# Shaping a minibinder against universal stress protein UspA

The target was UspA, a universal stress protein from Actinomycetes. Its binding site lay along a largely hydrophobic strand near the C-terminus, flanked by loops and helices. Every structure and outcome described here came from computation, and nothing was measured.

Target sequence: MDAQPVVVGVDGGPDSLKALAWAAEYANTVGAPLIALAAVETPAVVGPYAMAGWVDPSILEERARTMLSDSVRDTLGDDARVDQTVLRGHPAEAIVAASRDARLVVVGSRGWGGFRGLLMGSVSQHVVAHSRSPVVVLPRQADDA

Starting binder, 76 residues: SKYYTDADNIDDIIKGLKDEDGNKPLEDVIGDIEIIIYIPSPDPDIKIIILILKNGDIIILIKDKDGNVYLERIKN

Backbone model:
Amino acid sequence: MDAQPVVVGVDGGPDSLKALAWAAEYANTVGAPLIALAAVETPAVVGPYAMAGWVDPSILEERARTMLSDSVRDTLGDDARVDQTVLRGHPAEAIVAASRDARLVVVGSRGWGGFRGLLMGSVSQHVVAHSRSPVVVLPRQADDA
Amino acid sequence: SKYYTDADNIDDIIKGLKDEDGNKPLEDVIGDIEIIIYIPSPDPDIKIIILILKNGDIIILIKDKDGNVYLERIKN
């Protein structure tokens, strides 16, 4: 009987913070829970050292948690009720997996590492192509640039 | 209205969508877009996209696998 959440992908960039703000306002309006989702990949160069025990992969997760908490505080304030979730893996796959139980998925137009405006980044393109729930994309506005 | 595009991604669709006479990109016709909503379709060959324009108009866009685009505009 749990309400389906609104899921927003957050990478700390300005397009993702705009998406976070929009998602929070929408979730509040419809009375749905909000999940702010960050994903962390281990870069290929780090993988062998992590398997050998030379690099602690939890460092990357902690940086992502700090980015996410800062993003929520800076965008929504201290009072926001937001589930802040950090997952290991490719951001697009994490968001698509979350879409199975989501009311709505919200992403910025550039995504993580994407290009400007109406040209979506690779994460947003993958999410749009594979999402099991509606995807809201917030195009970059000229005034926001 | 009915349009045609051979583009596969939404950015190119919006920039390059031709009217029934094949001459005008959709970008020139629809104005500024505030929100894009992609609706998953049970048929993976069908794309369903809702555009909310800054002037309040809503565009419902349906694209099939052959490049036909069916467009309904709801004015504010």

The binder's first strand paired with the target strand through backbone hydrogen bonds, from Ile36 to target Val137 and from Tyr38 to target Val135. Its first helix and two loops added contacts. Each trial mutated the parent sequence, meaning the best design up to that point, and only helpful changes were carried forward.

## The paired strand and its surroundings

Trial 1 put lysine in place of both Ile14 and Ile39, which was predicted to be harmful. Ile14, in the first helix, had grazed target Leu118, while Ile39 had rested against target Pro134. The variant could not be placed reliably on the target. Charges may have suited these nonpolar neighbors poorly, though neither mutation was tested alone.

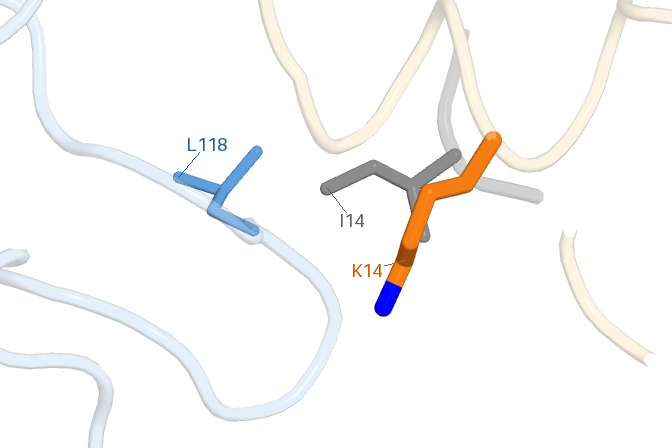
Lysine in place of Ile14 near target Leu118, with the old side chain gray, the new one orange and the target blue. These views use one predicted model apiece and draw its polar contacts as dashes; the text follows the consensus of the predictions, so the two can differ.

In trial 2, phenylalanine in place of Tyr38 was predicted to be helpful, and it entered the parent sequence. The strand residue kept its backbone bond to target Val135 and its packing against target Val128 and Val137, and now also reached target Met120. Phenylalanine lacks only tyrosine's hydroxyl, so this greasy patch probably favored a ring with no polar group to bury.

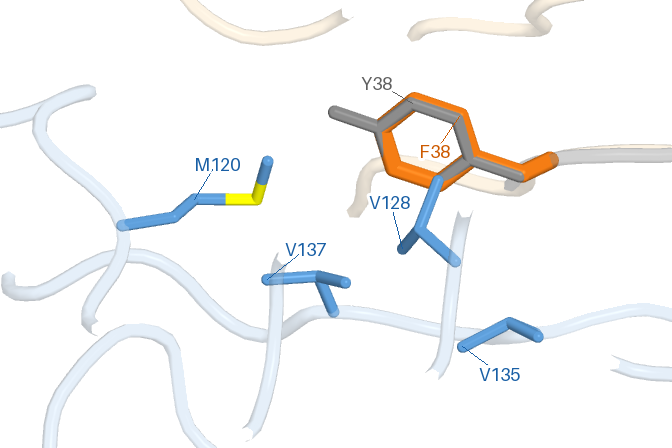
Phenylalanine in place of Tyr38, with target Met120, Val128, Val135 and Val137.

Trial 3 combined valine in place of Ile35, phenylalanine in place of Ser41 and aspartate in place of Pro42. Predicted to be helpful, all three were kept. The shorter valine stayed against target Leu138 but gave up target Trp22, and loop positions 41 and 42 had no lasting contact before or after. The contacts did not explain the gain.

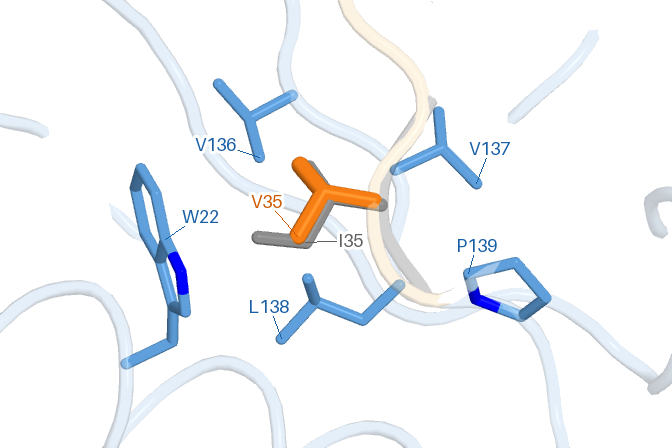
Valine in place of Ile35, near target Trp22 and Leu138.

Alanine in place of Gly31, glutamate in place of Ile36 and leucine in place of Ile39 made up trial 4, predicted to be very harmful. Gly31, in the second helix, had made no steady contact, but Ile36 and Ile39 had covered target Pro139 and Pro134, respectively. No dependable binding arrangement emerged. A charge within the paired strand was a plausible cause, as was losing two beta-branched residues, which favor strand geometry.

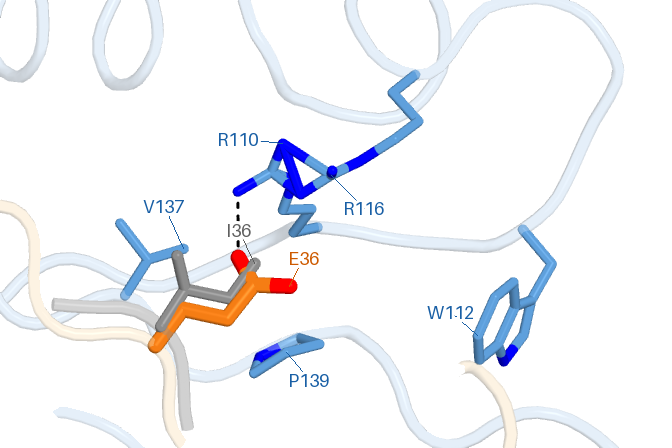
Glutamate in place of Ile36, with target Arg110, Trp112, Arg116, Val137 and Pro139.

## The first helix and the flanking loops

Trial 5 introduced leucine in place of Gly16 and valine in place of Pro25, a pair predicted to be helpful and carried forward. Neither position engaged the target before or after. Leucine favors helices more than glycine does and might have steadied the first helix, but the loop mutation could equally have mattered.

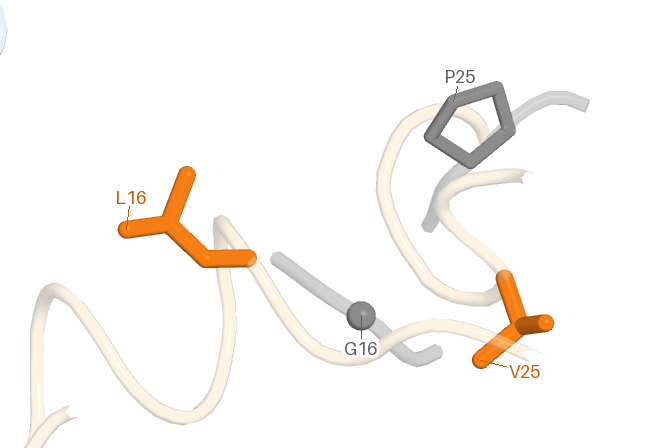
Leucine in place of Gly16 and valine in place of Pro25, with no target residue close enough to draw.

For trial 6, glycine in place of Asp11, lysine in place of Glu20 and leucine in place of Lys54 were together predicted to be harmful. Asp11 had leaned on target Leu118 and Leu119 and hydrogen-bonded to the latter's backbone, whereas glycine only brushed target Met120. Loop position 54 lost its hydrogen bond to target Gln141, and position 20 stayed out of contact. This trial alone could not assign the blame.

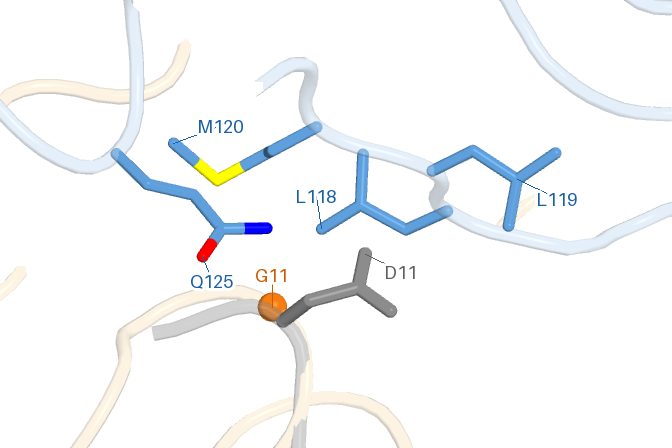
Glycine in place of Asp11, with target Leu118, Leu119, Met120 and Gln125.

Trial 7 paired leucine in place of Lys54 with glutamate in place of Asp8. This was predicted to be harmless but no improvement, so the parent sequence stood. Leucine lay against target Gln141 where lysine had hydrogen-bonded, and loop position 8 made no steady contact either way. That hydrogen bond therefore seemed dispensable.

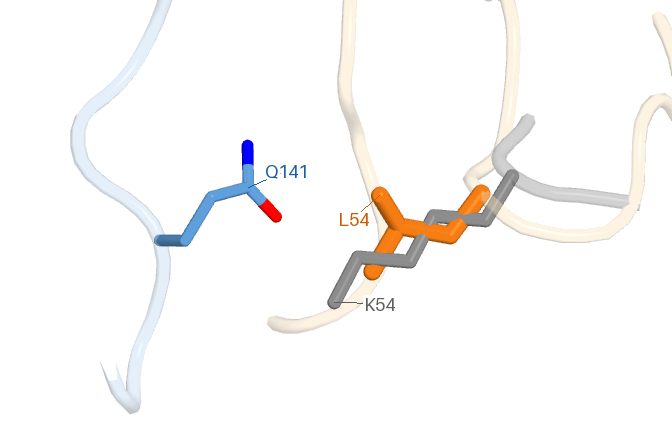
Leucine in place of Lys54, beside target Gln141.

In trial 8, aspartate in place of Asn9 and threonine in place of both Ile33 and Glu34 were predicted to be strongly harmful. Position 33 exchanged packing against target Pro139 for a backbone hydrogen bond to target Gln141. Position 34 still only skimmed the target, and position 9 remained unengaged. The binder also shifted, separating Ile10 from target Met120 and Asp11 from target Leu119. The new polar bond apparently could not repay those losses.

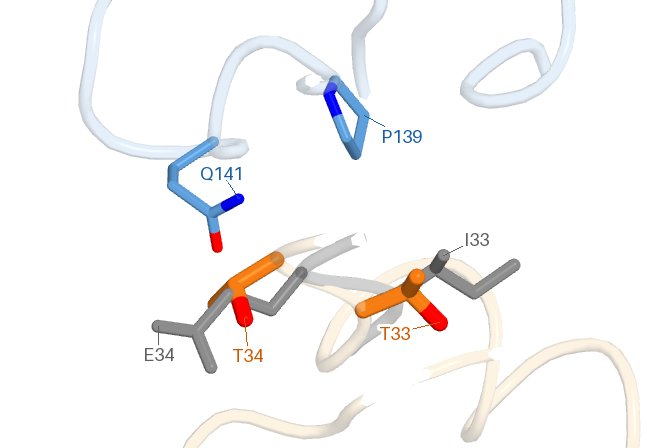
Threonine in place of Ile33 and Glu34, with target Pro139 and Gln141.

## The strand's center and ends

Proline in place of Phe38, the sole mutation of trial 9, was predicted to be severely harmful. The model found no trustworthy placement for this binder. Proline lacks the amide hydrogen used in strand pairing, so it probably disrupted the link to target Val135 while also removing the ring from target Met120, Val128 and Val137.

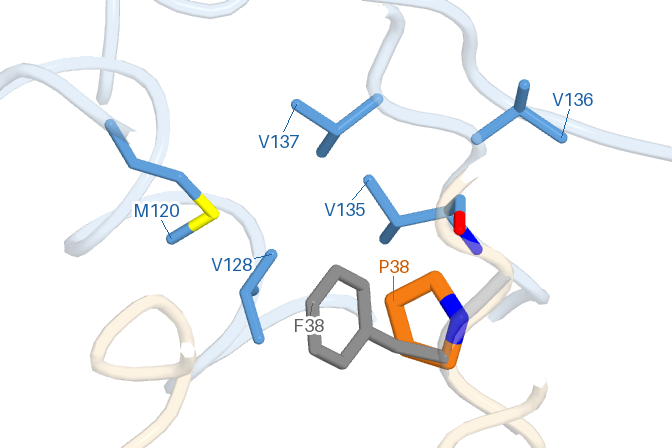
Proline in place of Phe38, laid onto the parent's pose beside target Met120, Val128, Val135 and Val137.

Trial 10 tested leucine in place of Asn9 and phenylalanine in place of both Ile10 and Ile33, and the prediction was very harmful. Leu9 gained packing against target Met120, but position 10 lost its hold on target Met120 and Val128. Position 33 left target Pro139 for a backbone bond to target Gln141, and in the shifted complex Asp11 parted from target Leu119. The rings may have been too bulky for the spaces isoleucine had filled.

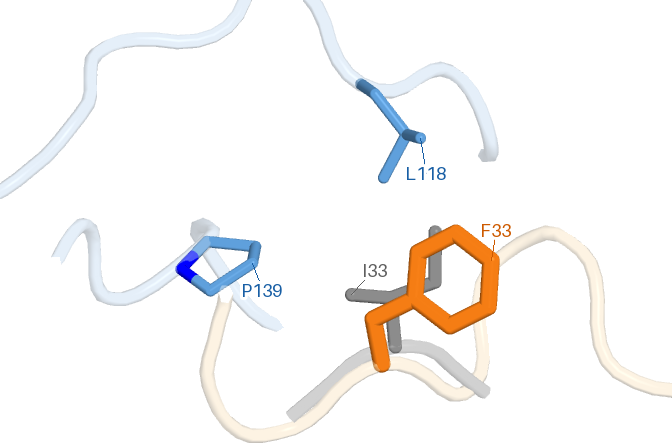
Phenylalanine in place of Ile33, with target Leu118 and Pro139.

Trial 11 brought histidine in place of Asn9, tyrosine in place of Val35 and glutamate in place of Pro40, a set predicted to be highly harmful. Val35 had met target Leu138, and Pro40 had nestled against target Ser133 and Pro134, while Asn9 had no steady partner. The variant's position on the target became uncertain, perhaps because bulk at one end of the strand and charge at the other disturbed the pairing.

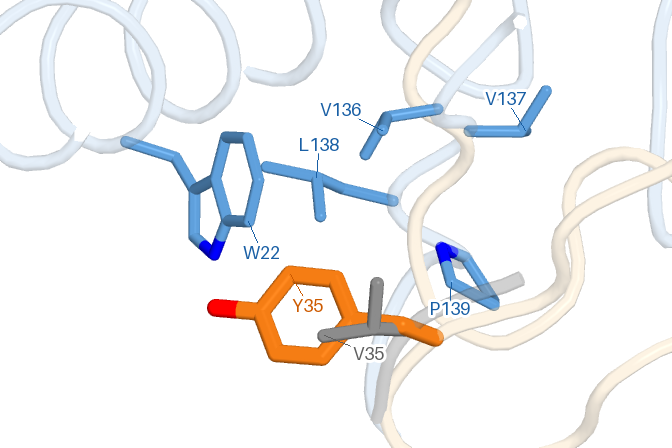
Tyrosine in place of Val35, laid onto the parent's pose near target Trp22 and Leu138.

With histidine in place of Ile33, methionine in place of Val35 and tyrosine in place of Pro40, trial 12 was also predicted to be very harmful. The old residues had fitted against target Pro139, Leu138 and the Ser133–Pro134 loop, respectively, and their replacements yielded no convincing complex. These spots may have preferred compact side chains, although the mutations could not be judged separately.

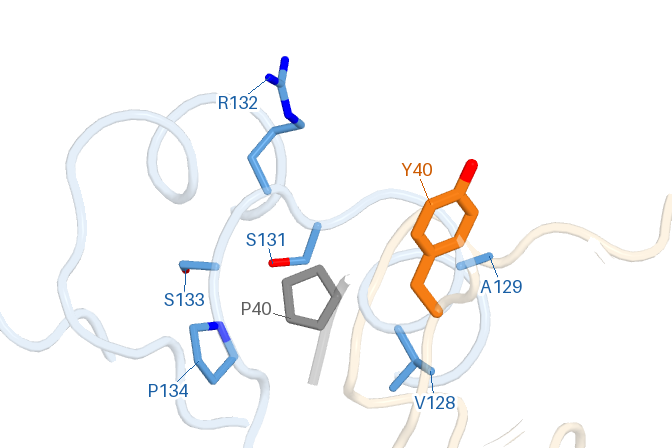
Tyrosine in place of Pro40, laid onto the parent's pose near target Arg132, Ser133 and Pro134.

## The helix face

Trial 13 put glutamate in place of Asp8, glycine in place of Asp11 and methionine in place of Leu71. The combination was predicted to be helpful and became the parent sequence. Gly11 gave up aspartate's packing and hydrogen bond, only grazing target Leu119, Met120 and Gln125, while Ile10 traded target Met120 for Ala129. Positions 8 and 71, the latter in the fourth strand, made no steady contact.

The helix may have settled differently, but no single mutation could be credited. Since Gly11 was tolerated here and Leu54 in trial 7, the loss in trial 6 probably came from Lys20 or from that particular combination.

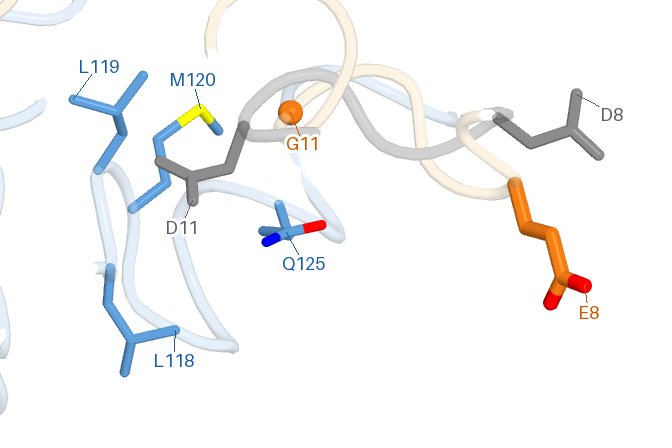
Glycine in place of Asp11 and glutamate in place of Asp8, with target Leu118, Leu119, Met120 and Gln125.

## From the strand to the rim

In trial 14, isoleucine in place of Glu34, tyrosine in place of Phe38 and valine in place of Ile39 were predicted to be strongly harmful. Tyrosine kept the backbone bond but lost target Met120 and Val137, valine scarcely reached target Pro134, and position 34 remained marginal. Ile10 also left target Ala129, and Lys54 lost its bond to target Gln141. In light of trial 2, the restored hydroxyl probably contributed.

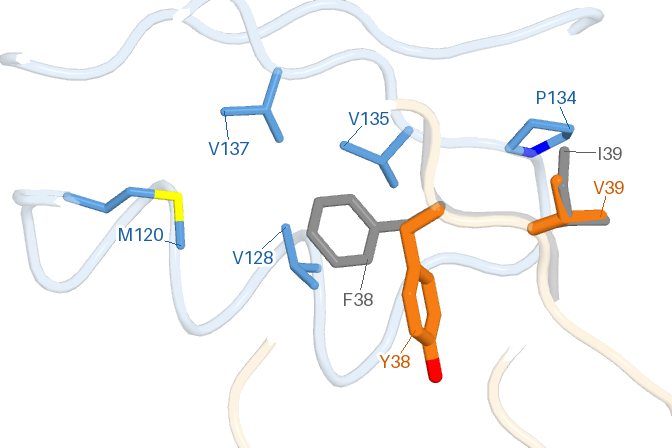
Tyrosine in place of Phe38 and valine in place of Ile39, with target Met120, Val128, Pro134 and Val137.

Glycine in place of Pro40, tested alone in trial 15, was predicted to be harmful. Packing against target Ser133 and Pro134 disappeared, as did the contact between Ile10 and target Ala129. Proline likely supplied both a small nonpolar surface and a rigid exit from the strand, neither of which glycine offers.

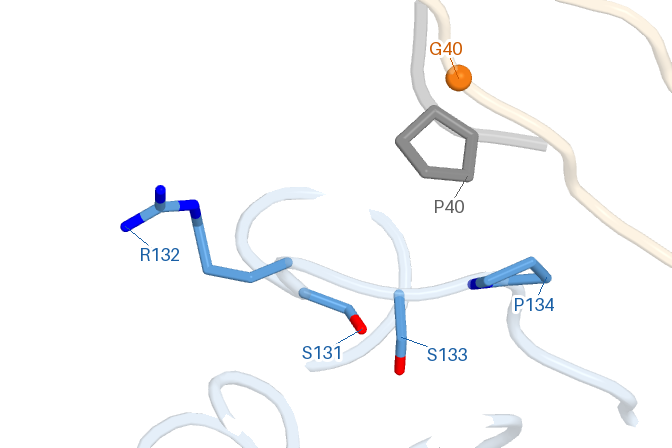
Glycine in place of Pro40, with target Ser131, Arg132, Ser133 and Pro134.

Trial 16 combined glutamate in place of Asp32 with leucine in place of both Lys54 and Val69. Predicted to be harmless without being helpful, it was not adopted. Positions 32 and 69 stayed unengaged, and the hydrogen bond from position 54 to target Gln141 gave way to a faint touch, again suggesting that it mattered little.

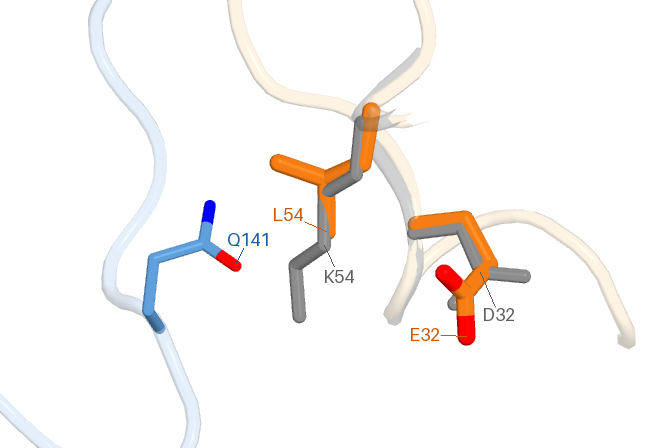
Leucine in place of Lys54 and glutamate in place of Asp32, with target Gln141.

## The whole interface

The best design came from trial 13 and was predicted to be far better than the start, with a confidently modelled interface. It carried Glu8, Gly11, Leu16, Val25, Val35, Phe38, Phe41, Asp42 and Met71.

Final sequence: SKYYTDAENIGDIIKLLKDEDGNKVLEDVIGDIEVIIFIPFDDPDIKIIILILKNGDIIILIKDKDGNVYMERIKN

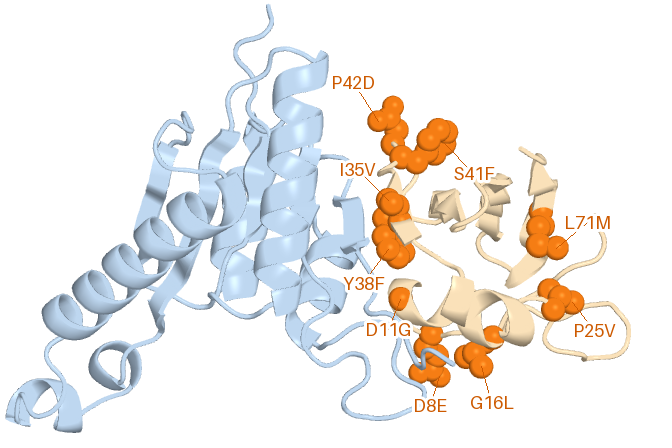
The final complex, with the target pale blue, the binder pale orange and side chains that differ from the start as orange spheres.

The predictions favored a hydrophobic binder strand, backbone-bonded through positions 36 and 38 to target Val137 and Val135. Single mutations gave the clearest support to phenylalanine at 38, against target Met120, Val128 and Val137, and to proline at 40, against target Ser133 and Pro134.

Aliphatic side chains carried most of the remaining interface, though none was tested alone. Ile33 and Ile36 met target Pro139, Val35 met target Leu138, Ile37 met target Val136 and Ile39 met target Pro134. From the helix, Ile10 reached target Val128 and Ala129, and Ile14 reached target Leu119. The hydrogen bonds from Asp11 and Lys54 appeared expendable.

The predictions disfavored tyrosine or proline at 38 and glycine at 40. On the weaker evidence of combined mutations, they also argued against charges at 14, 36, 39 and 40, polar residues at 33, and bulky rings at 10, 33, 35 and 40.